The starting design was a nanobody modelled against a largely helical surface of a nucleic acid-binding protein from Actinomycetes. No experiment was done: all structures and effects on binding are computed predictions.

Target sequence: MTRFVIGADVAFRLAAERSAVDAGHQLVAPTLLRSQLLTQLYQAVRRGELTKKEADGRLDYVRSLRIRLLGDRVLQAVAWRIADQLGWPDTYDAEYVALTQLQADAFVTLDTALADAVRDLVTVAPYDALS

Starting nanobody: QVKLQESGGGLVQPGESLTLSCAVSVRISSILIAGWYRQAPGKQREMVASIFKDSTPWYLDSVKGRFTVSRDNTKNTVKLQMNSLKPEDTAIYYCNALRAEDGDAYDYWGQGTQVTVSS

Folding the sequences together gives this model.
């Protein structure tokens, strides 16, 4: 059983492709994922890239992935430390990295700059590790 | 409740080494992040090195390669090996621990130990 933290970009891609995740894997994310995904889908509809109906279908698909969402005070404290260590202007990415340290085996992100920045703190896995 | 006691500070010449030790009053396996901060006169306290419970370290760029942080679960200590010391490393060094307790997280601090590298 492998536990993966996935970024909002990964959730967006899984929904767009309707990609399956191996049944032997568990997906975890900060509760922040819901807000980030909602905003990204809203913006895609505003730009004319999706209809509202298509966005609703993508939200339904992400719900079907049964991602475990976490957002407790311990996550917040560890995220603060990571953002401070790396000199980041906010804690958003740090929540994903902190959750990987606390609850998962690897972090999956499509953001190569983020992956490079955190490679010394957590194991980073490629997108195709999810299948 | 958690008590941290630093030792190993002192006066040294440039290029010499010191080992700081921090005795922790609770099982160190209960500490999520332990580490070392320093504060020089007239400057803000800065994080120097930290170590997560899985032993993953982090280092400030200016000390990377010279300093090594470690934790010893048997002796219940956190150590900072400081090699190739420079006058710029002169500061009070503080041990810090972040511990998860009953769904919350708490920071604990030692009293500090002086490290002086002669100029």
């Amino acid at each position: 059983m492998t536990r993966f933290v996935i970024g909002a970009d990964v959730a967006f891609r899984l929904a767009a492709e309707r990609s399956a995740v191996d049944a032997g894997h568990q997906l975890v994310a900060p509760t922040l994922l819901r807000s980030q995904l909602l905003t990204q889908l809203y913006q895609a509809v505003r730009r004319g890239e999706l209809t509202k109906k298509e966005a609703d279908g993508r939200l339904d698909y992400v719900r079907s992935l049964r991602i475990r969402l976490l957002g407790d005070r311990v996550l917040q404290a560890v995220a603060w430390r990571i953002a401070d260590q790396l000199g980041w202007p906010d804690t958003y990415d740090a929540e994903y990295v902190a959750l990987t340290q606390l609850q998962a085996d690897a972090f999956v992100t499509l953001d190569t700059a983020l992956a490079d920045a955190v490679r010394d703190l957590v194991t980073v896995a490629p997108y195709d590790a999810l299948s | 409740q958690v008590k941290l006691q630093e030792s190993g500070g002192g006066l040294v010449q440039p290029g010499e080494s010191l080992t700081l030790s921090c005795a922790v009053s609770v099982r160190i396996s209960s500490i999520l992040i332990a580490g070392w901060y320093r504060q020089a006169p007239g400057k803000q306290r800065e994080m120097v090195a930290s170590i997560f419970k899985d032993s993953t370290p982090w280092y400030l760029d200016s000390v990377k390669g010279r300093f090594t942080v470690s934790r010893d679960n048997t002796k219940n200590t956190v150590k900072l090996q400081m090699n190739s010391l420079k006058p710029e490393d002169t500061a009070i060094y503080y041990c810090n621990a972040l511990r998860a307790e009953d769904g919350d997280a708490y920071d604990y601090w030692g009293q500090g130990t002086q490290v002086t590298v002669s100029s």

Residues are numbered sequentially along each chain, without an antibody scheme. In CDR3, the binder's D104 formed a salt bridge with target R73. Target R81 had a salt bridge with D107, a hydrogen bond with N96, and contacts with L98 and CDR1's I33. Target Q85 hydrogen-bonded to S50 and lay against M47 and W58, while CDR2's F52 and T56 met target Q101 and L121, respectively. This design was the first template, the best so far, against which variants were compared.

## Step 1: N96M + D107S

With N96M + D107S applied, predicted binding went down sharply. The model could not place the variant reliably. Methionine lacks asparagine's amide and serine lacks aspartate's charge, so target R81 presumably lost both polar partners at once.

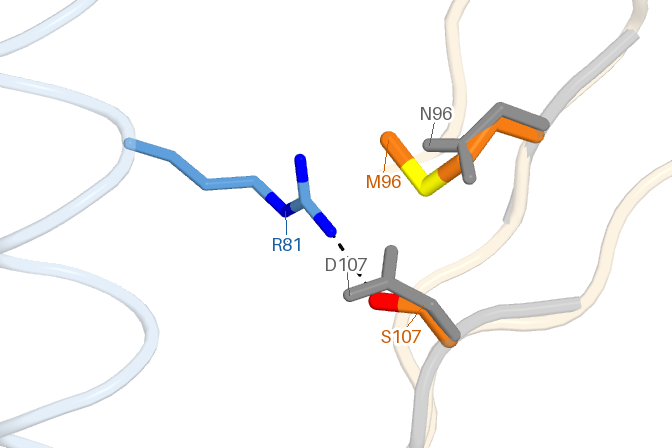
N96M + D107S near target R81, with old side chains gray, new ones orange and target residues blue. Only one of the repeated predictions is pictured each time, with dashes for its possible hydrogen bonds; the text goes by what most predictions agree on, which may be fewer bonds.

## Step 2: I33N + S50K

The modelled interaction of I33N + S50K lost much strength against the template. No dependable pose emerged. Asparagine made a greasy contact with target R81 polar, and a long, charged lysine replaced the small hydroxyl bonded to Q85. Either could have been responsible.

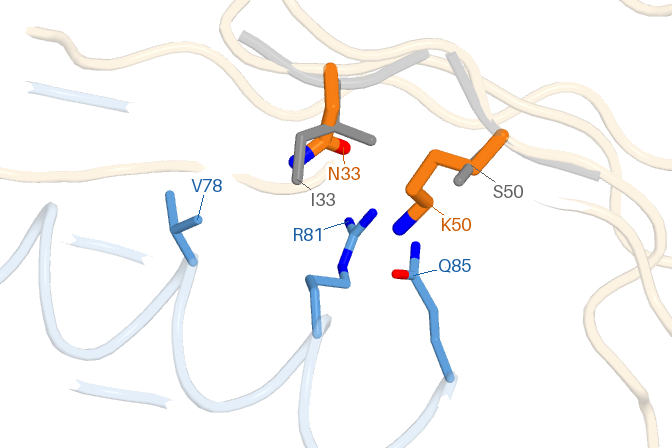
I33N + S50K laid onto the template's pose, with target V78, R81 and Q85.

## Step 3: L98Y + D104I

Per the model, L98Y + D104I probably impaired recognition severely. Its position on the target was uncertain. Isoleucine cannot keep the salt bridge to target R73, and tyrosine may have been too bulky where leucine met A77 and R81.

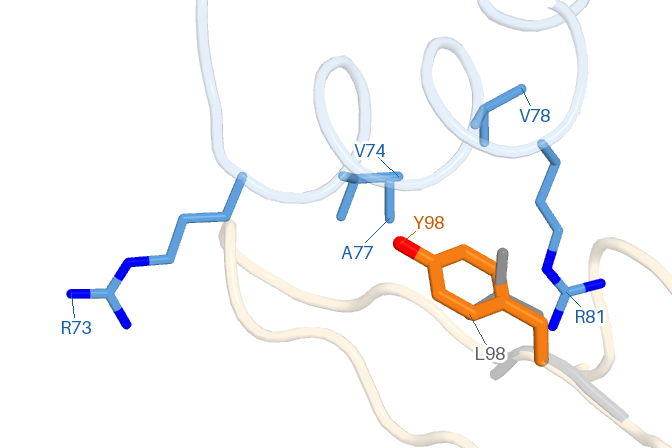
L98Y laid onto the template's pose, with target R73, A77 and R81.

## Step 4: I33K

Against the template, I33K was predicted to bind far more weakly. No reliable complex was found. Isoleucine had rested against target R81, so this lone substitution suggested that the spot favors a hydrophobic side chain, with charge repulsion a possible added cost.

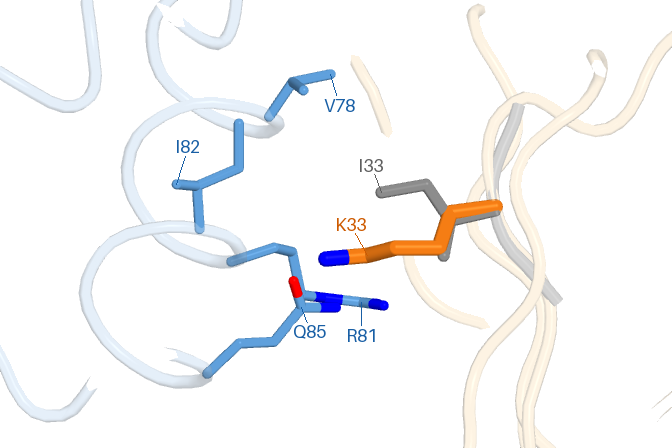
I33K laid onto the template's pose, with target V78 and R81.

## Step 5: T56V + L98F

For T56V + L98F, predicted affinity fell. Valine gave up threonine's contact with target L121 and only grazed D120. Phenylalanine kept A77 and R81 and added V78, so touching more of the target did not guarantee a better design.

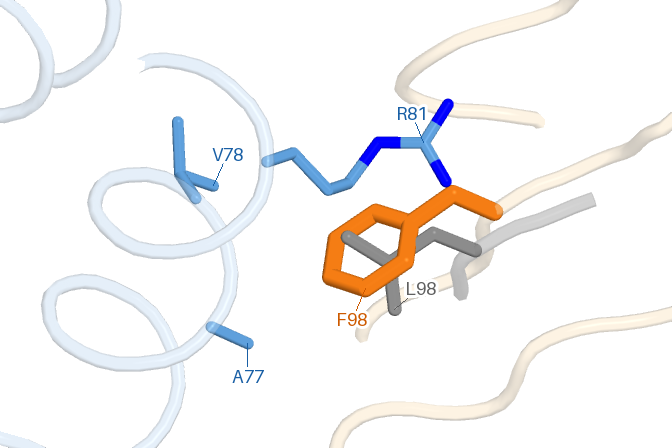
L98F beside target A77, V78 and R81.

## Step 6: L32F + F52Y

With L32F + F52Y, the design likely ranked far below the template as a binder. The model settled on no clear pose. L32 had skimmed target V74, V78 and L102, and F52 had lain against Q101. Both grew, so crowding at either was plausible.

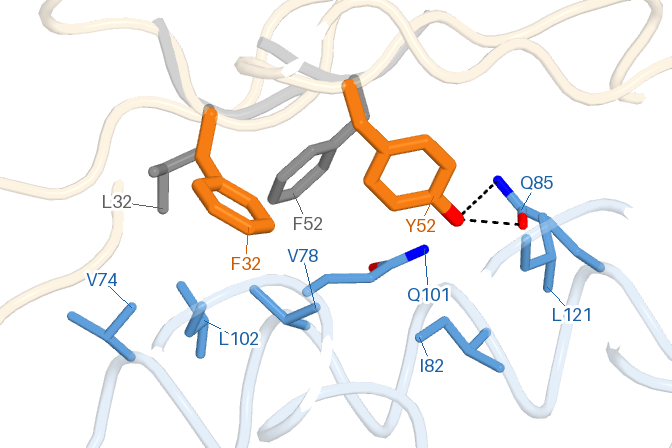
L32F + F52Y with target V74, V78, Q101 and L102.

## Step 7: D104Y + D107T

Applying D104Y + D107T sent predicted binding steeply down. The variant could not be positioned with confidence. Both acids became neutral, which presumably cost the salt bridges to target R73 and R81 together.

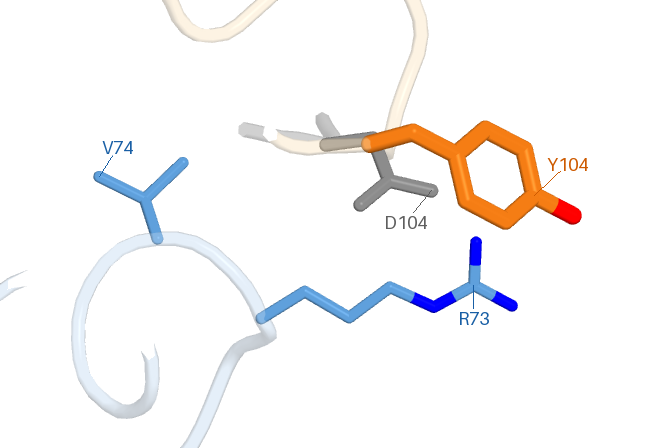
D104Y laid onto the template's pose, with target R73 and V74.

## Step 8: I31L

The modelled interaction of I31L gained strength over the template. Neither residue touched the target consistently, so contacts did not explain the gain. An effect on CDR1's shape is only a guess. I31L was carried into the new template.

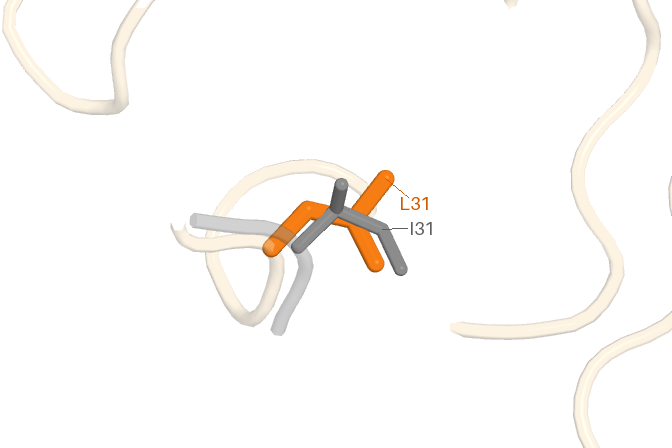
I31L, with no target residue close enough to be drawn.

## Step 9: T56W + P57K

Per the model, T56W + P57K probably enhanced recognition. Where threonine had met only target L121, tryptophan spread over D120, L121 and V122 and hydrogen-bonded to the L121 backbone. Lysine brushed D120, whereas proline had brushed L121. Elsewhere, binder L32 and F52 shifted onto target L102, and A105 met V74. The broader contact may have helped, but neither substitution was isolated. Both were kept.

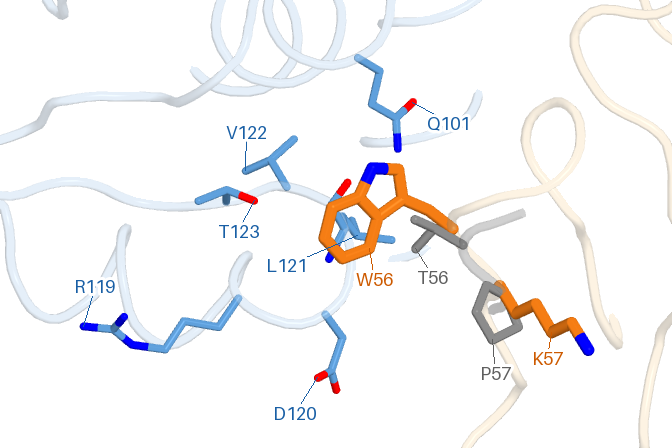
T56W + P57K beside target D120, L121 and V122.

## Step 10: F52H + W56G

F52H + W56G and the template were predicted to bind about equally. Histidine stayed against target Q101, exchanged L102 for L121, and hydrogen-bonded to Q85 and Q101, which phenylalanine's ring cannot do. Glycine surrendered nearly all of tryptophan's contacts. Gains and losses may have cancelled, and the template stayed unchanged.

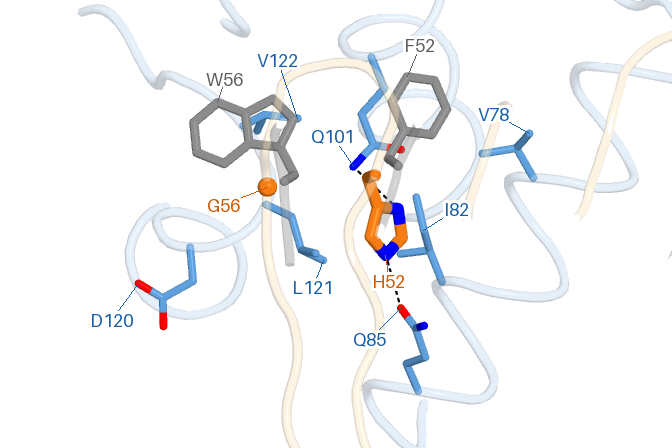
F52H + W56G with target Q85, Q101, D120 and L121.

## Step 11: I33H

For I33H, predicted affinity fell far below the template's. No trustworthy pose remained. In this template, isoleucine lay against target V78. Histidine, like asparagine and lysine earlier, is polar, strengthening the inference that position 33 needs a hydrophobic side chain.

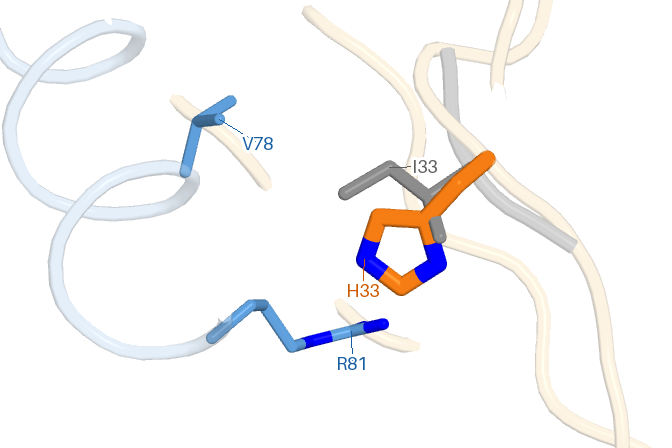
I33H laid onto the template's pose, with target V78 and R81.

## Step 12: F52H + D54N

With F52H + D54N, the design likely ranked above the template as a binder. Histidine again hydrogen-bonded to target Q85 and Q101. D54 had made no lasting contact, but asparagine bonded to Q101 and the L121 backbone, plausibly because its amide can donate hydrogen bonds. Meanwhile, binder W56 lost its own bond to that backbone and gained target L86. The pair was carried forward.

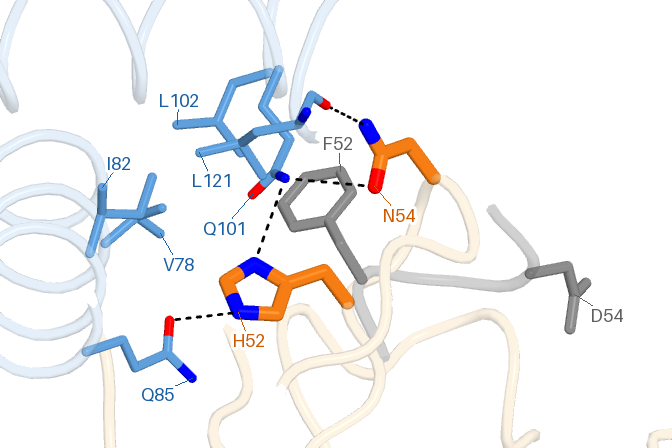
F52H + D54N with target Q85, Q101 and L121.

## Step 13: L98F + D104E

Once L98F + D104E was applied, predicted binding dropped heavily. Yet glutamate kept the salt bridge to target R73, and phenylalanine extended leucine's A77 contact to V78 and R81. Elsewhere, binder L32 lost V78, M47 lost R81, and N54 lost its hydrogen bond to Q101. The larger side chains may have nudged the whole binder out of place.

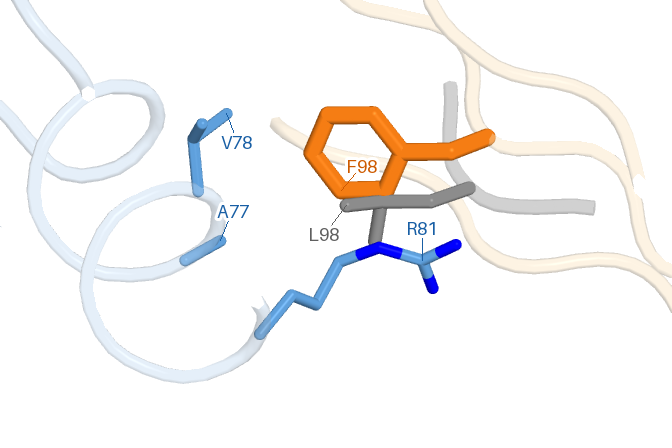
L98F beside target A77, V78 and R81.

## Step 14: W56G + R99K

The modelled interaction of W56G + R99K gained strength over the template. Glycine gave up tryptophan's contacts with target Q85, L86 and L121, only skimming D120 and L121. Position 99 had no stable contact before or after. However, binder H52 reached L121 and K57 formed a backbone-to-backbone hydrogen bond with D120, although N54 lost its bond to Q101 and L98 loosened from A77. Removing the large ring may have let CDR2 settle closer, though R99K could also have contributed. Both entered the template.

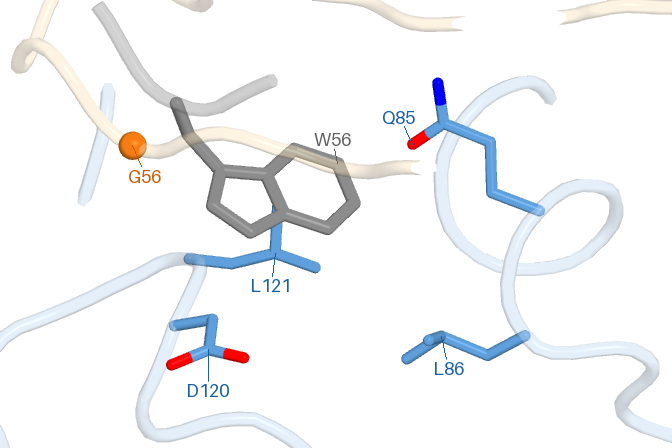
W56G with target Q85, L86, D120 and L121.

## Step 15: W58L + D104Y

Per the model, W58L + D104Y probably impaired recognition. Leucine touched target Q85, L86 and L121 but lost tryptophan's hydrogen bond to the Q85 backbone. Tyrosine still lay against R73, without a salt bridge. Nonpolar contact apparently did not make up for the lost polar bonds.

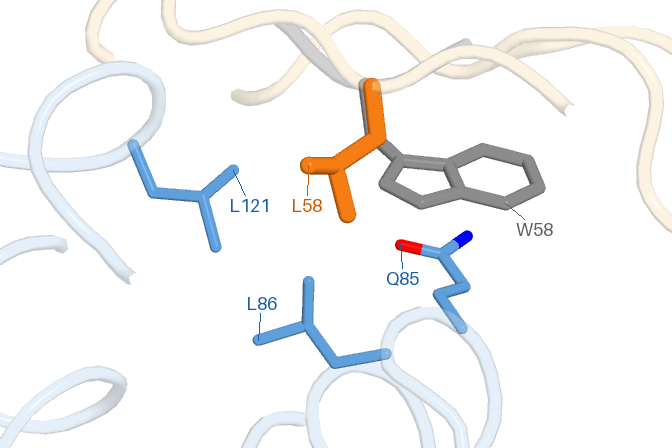
W58L beside target Q85, L86 and L121.

## Step 16: W58S + L98F

Against the template, W58S + L98F was predicted to bind much more weakly. Serine lost the hydrogen bond to the backbone of target Q85 and hardly reached that surface. Phenylalanine pressed against A77 and R81, which leucine had only grazed, but evidently did not compensate. As in step 15, binder M47 lost R81.

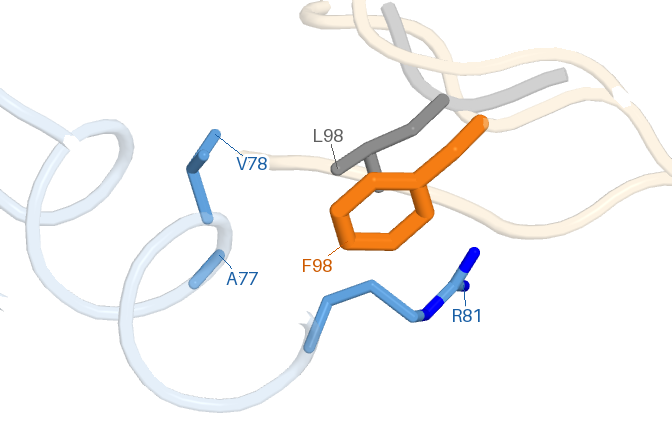
L98F beside target A77, V78 and R81.

## The resulting design

The best design came from step 14 and carried I31L + F52H + D54N + T56G + P57K + R99K relative to the start. It was predicted to bind far better than the starting nanobody, with a confidently modelled interface.

Final nanobody: QVKLQESGGGLVQPGESLTLSCAVSVRISSLLIAGWYRQAPGKQREMVASIHKNSGKWYLDSVKGRFTVSRDNTKNTVKLQMNSLKPEDTAIYYCNALKAEDGDAYDYWGQGTQVTVSS

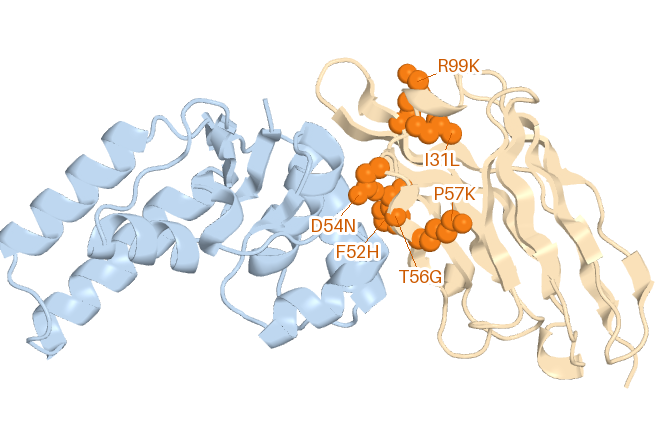
The whole final complex, with the target pale blue, the binder pale orange and side chains that differ from the start as orange spheres.

## What this target wants

The predictions favor acidic partners for the target's two arginines: binder D104 for R73, and D107, supported by the N96 amide, for R81. Beside them, they favor aliphatic side chains, with L32 against target V74 and V78, and I33 against R81.

Around target Q85 and Q101, they favor hydrogen-bonding side chains: a small hydroxyl at binder position 50, histidine at 52 and tryptophan at 58, with M47 adding nonpolar contact. Target D120 and L121 offer backbone hydrogen bonds to K57 and N54, and in that setting glycine suffices at 56. Leucine at 31 is favored for reasons the contacts do not reveal.

The clearest thing to avoid is a polar or charged residue at 33. The predictions also disfavor aromatics at 98, replacing either aspartate, and shrinking W58, although each of those was tried only alongside another substitution.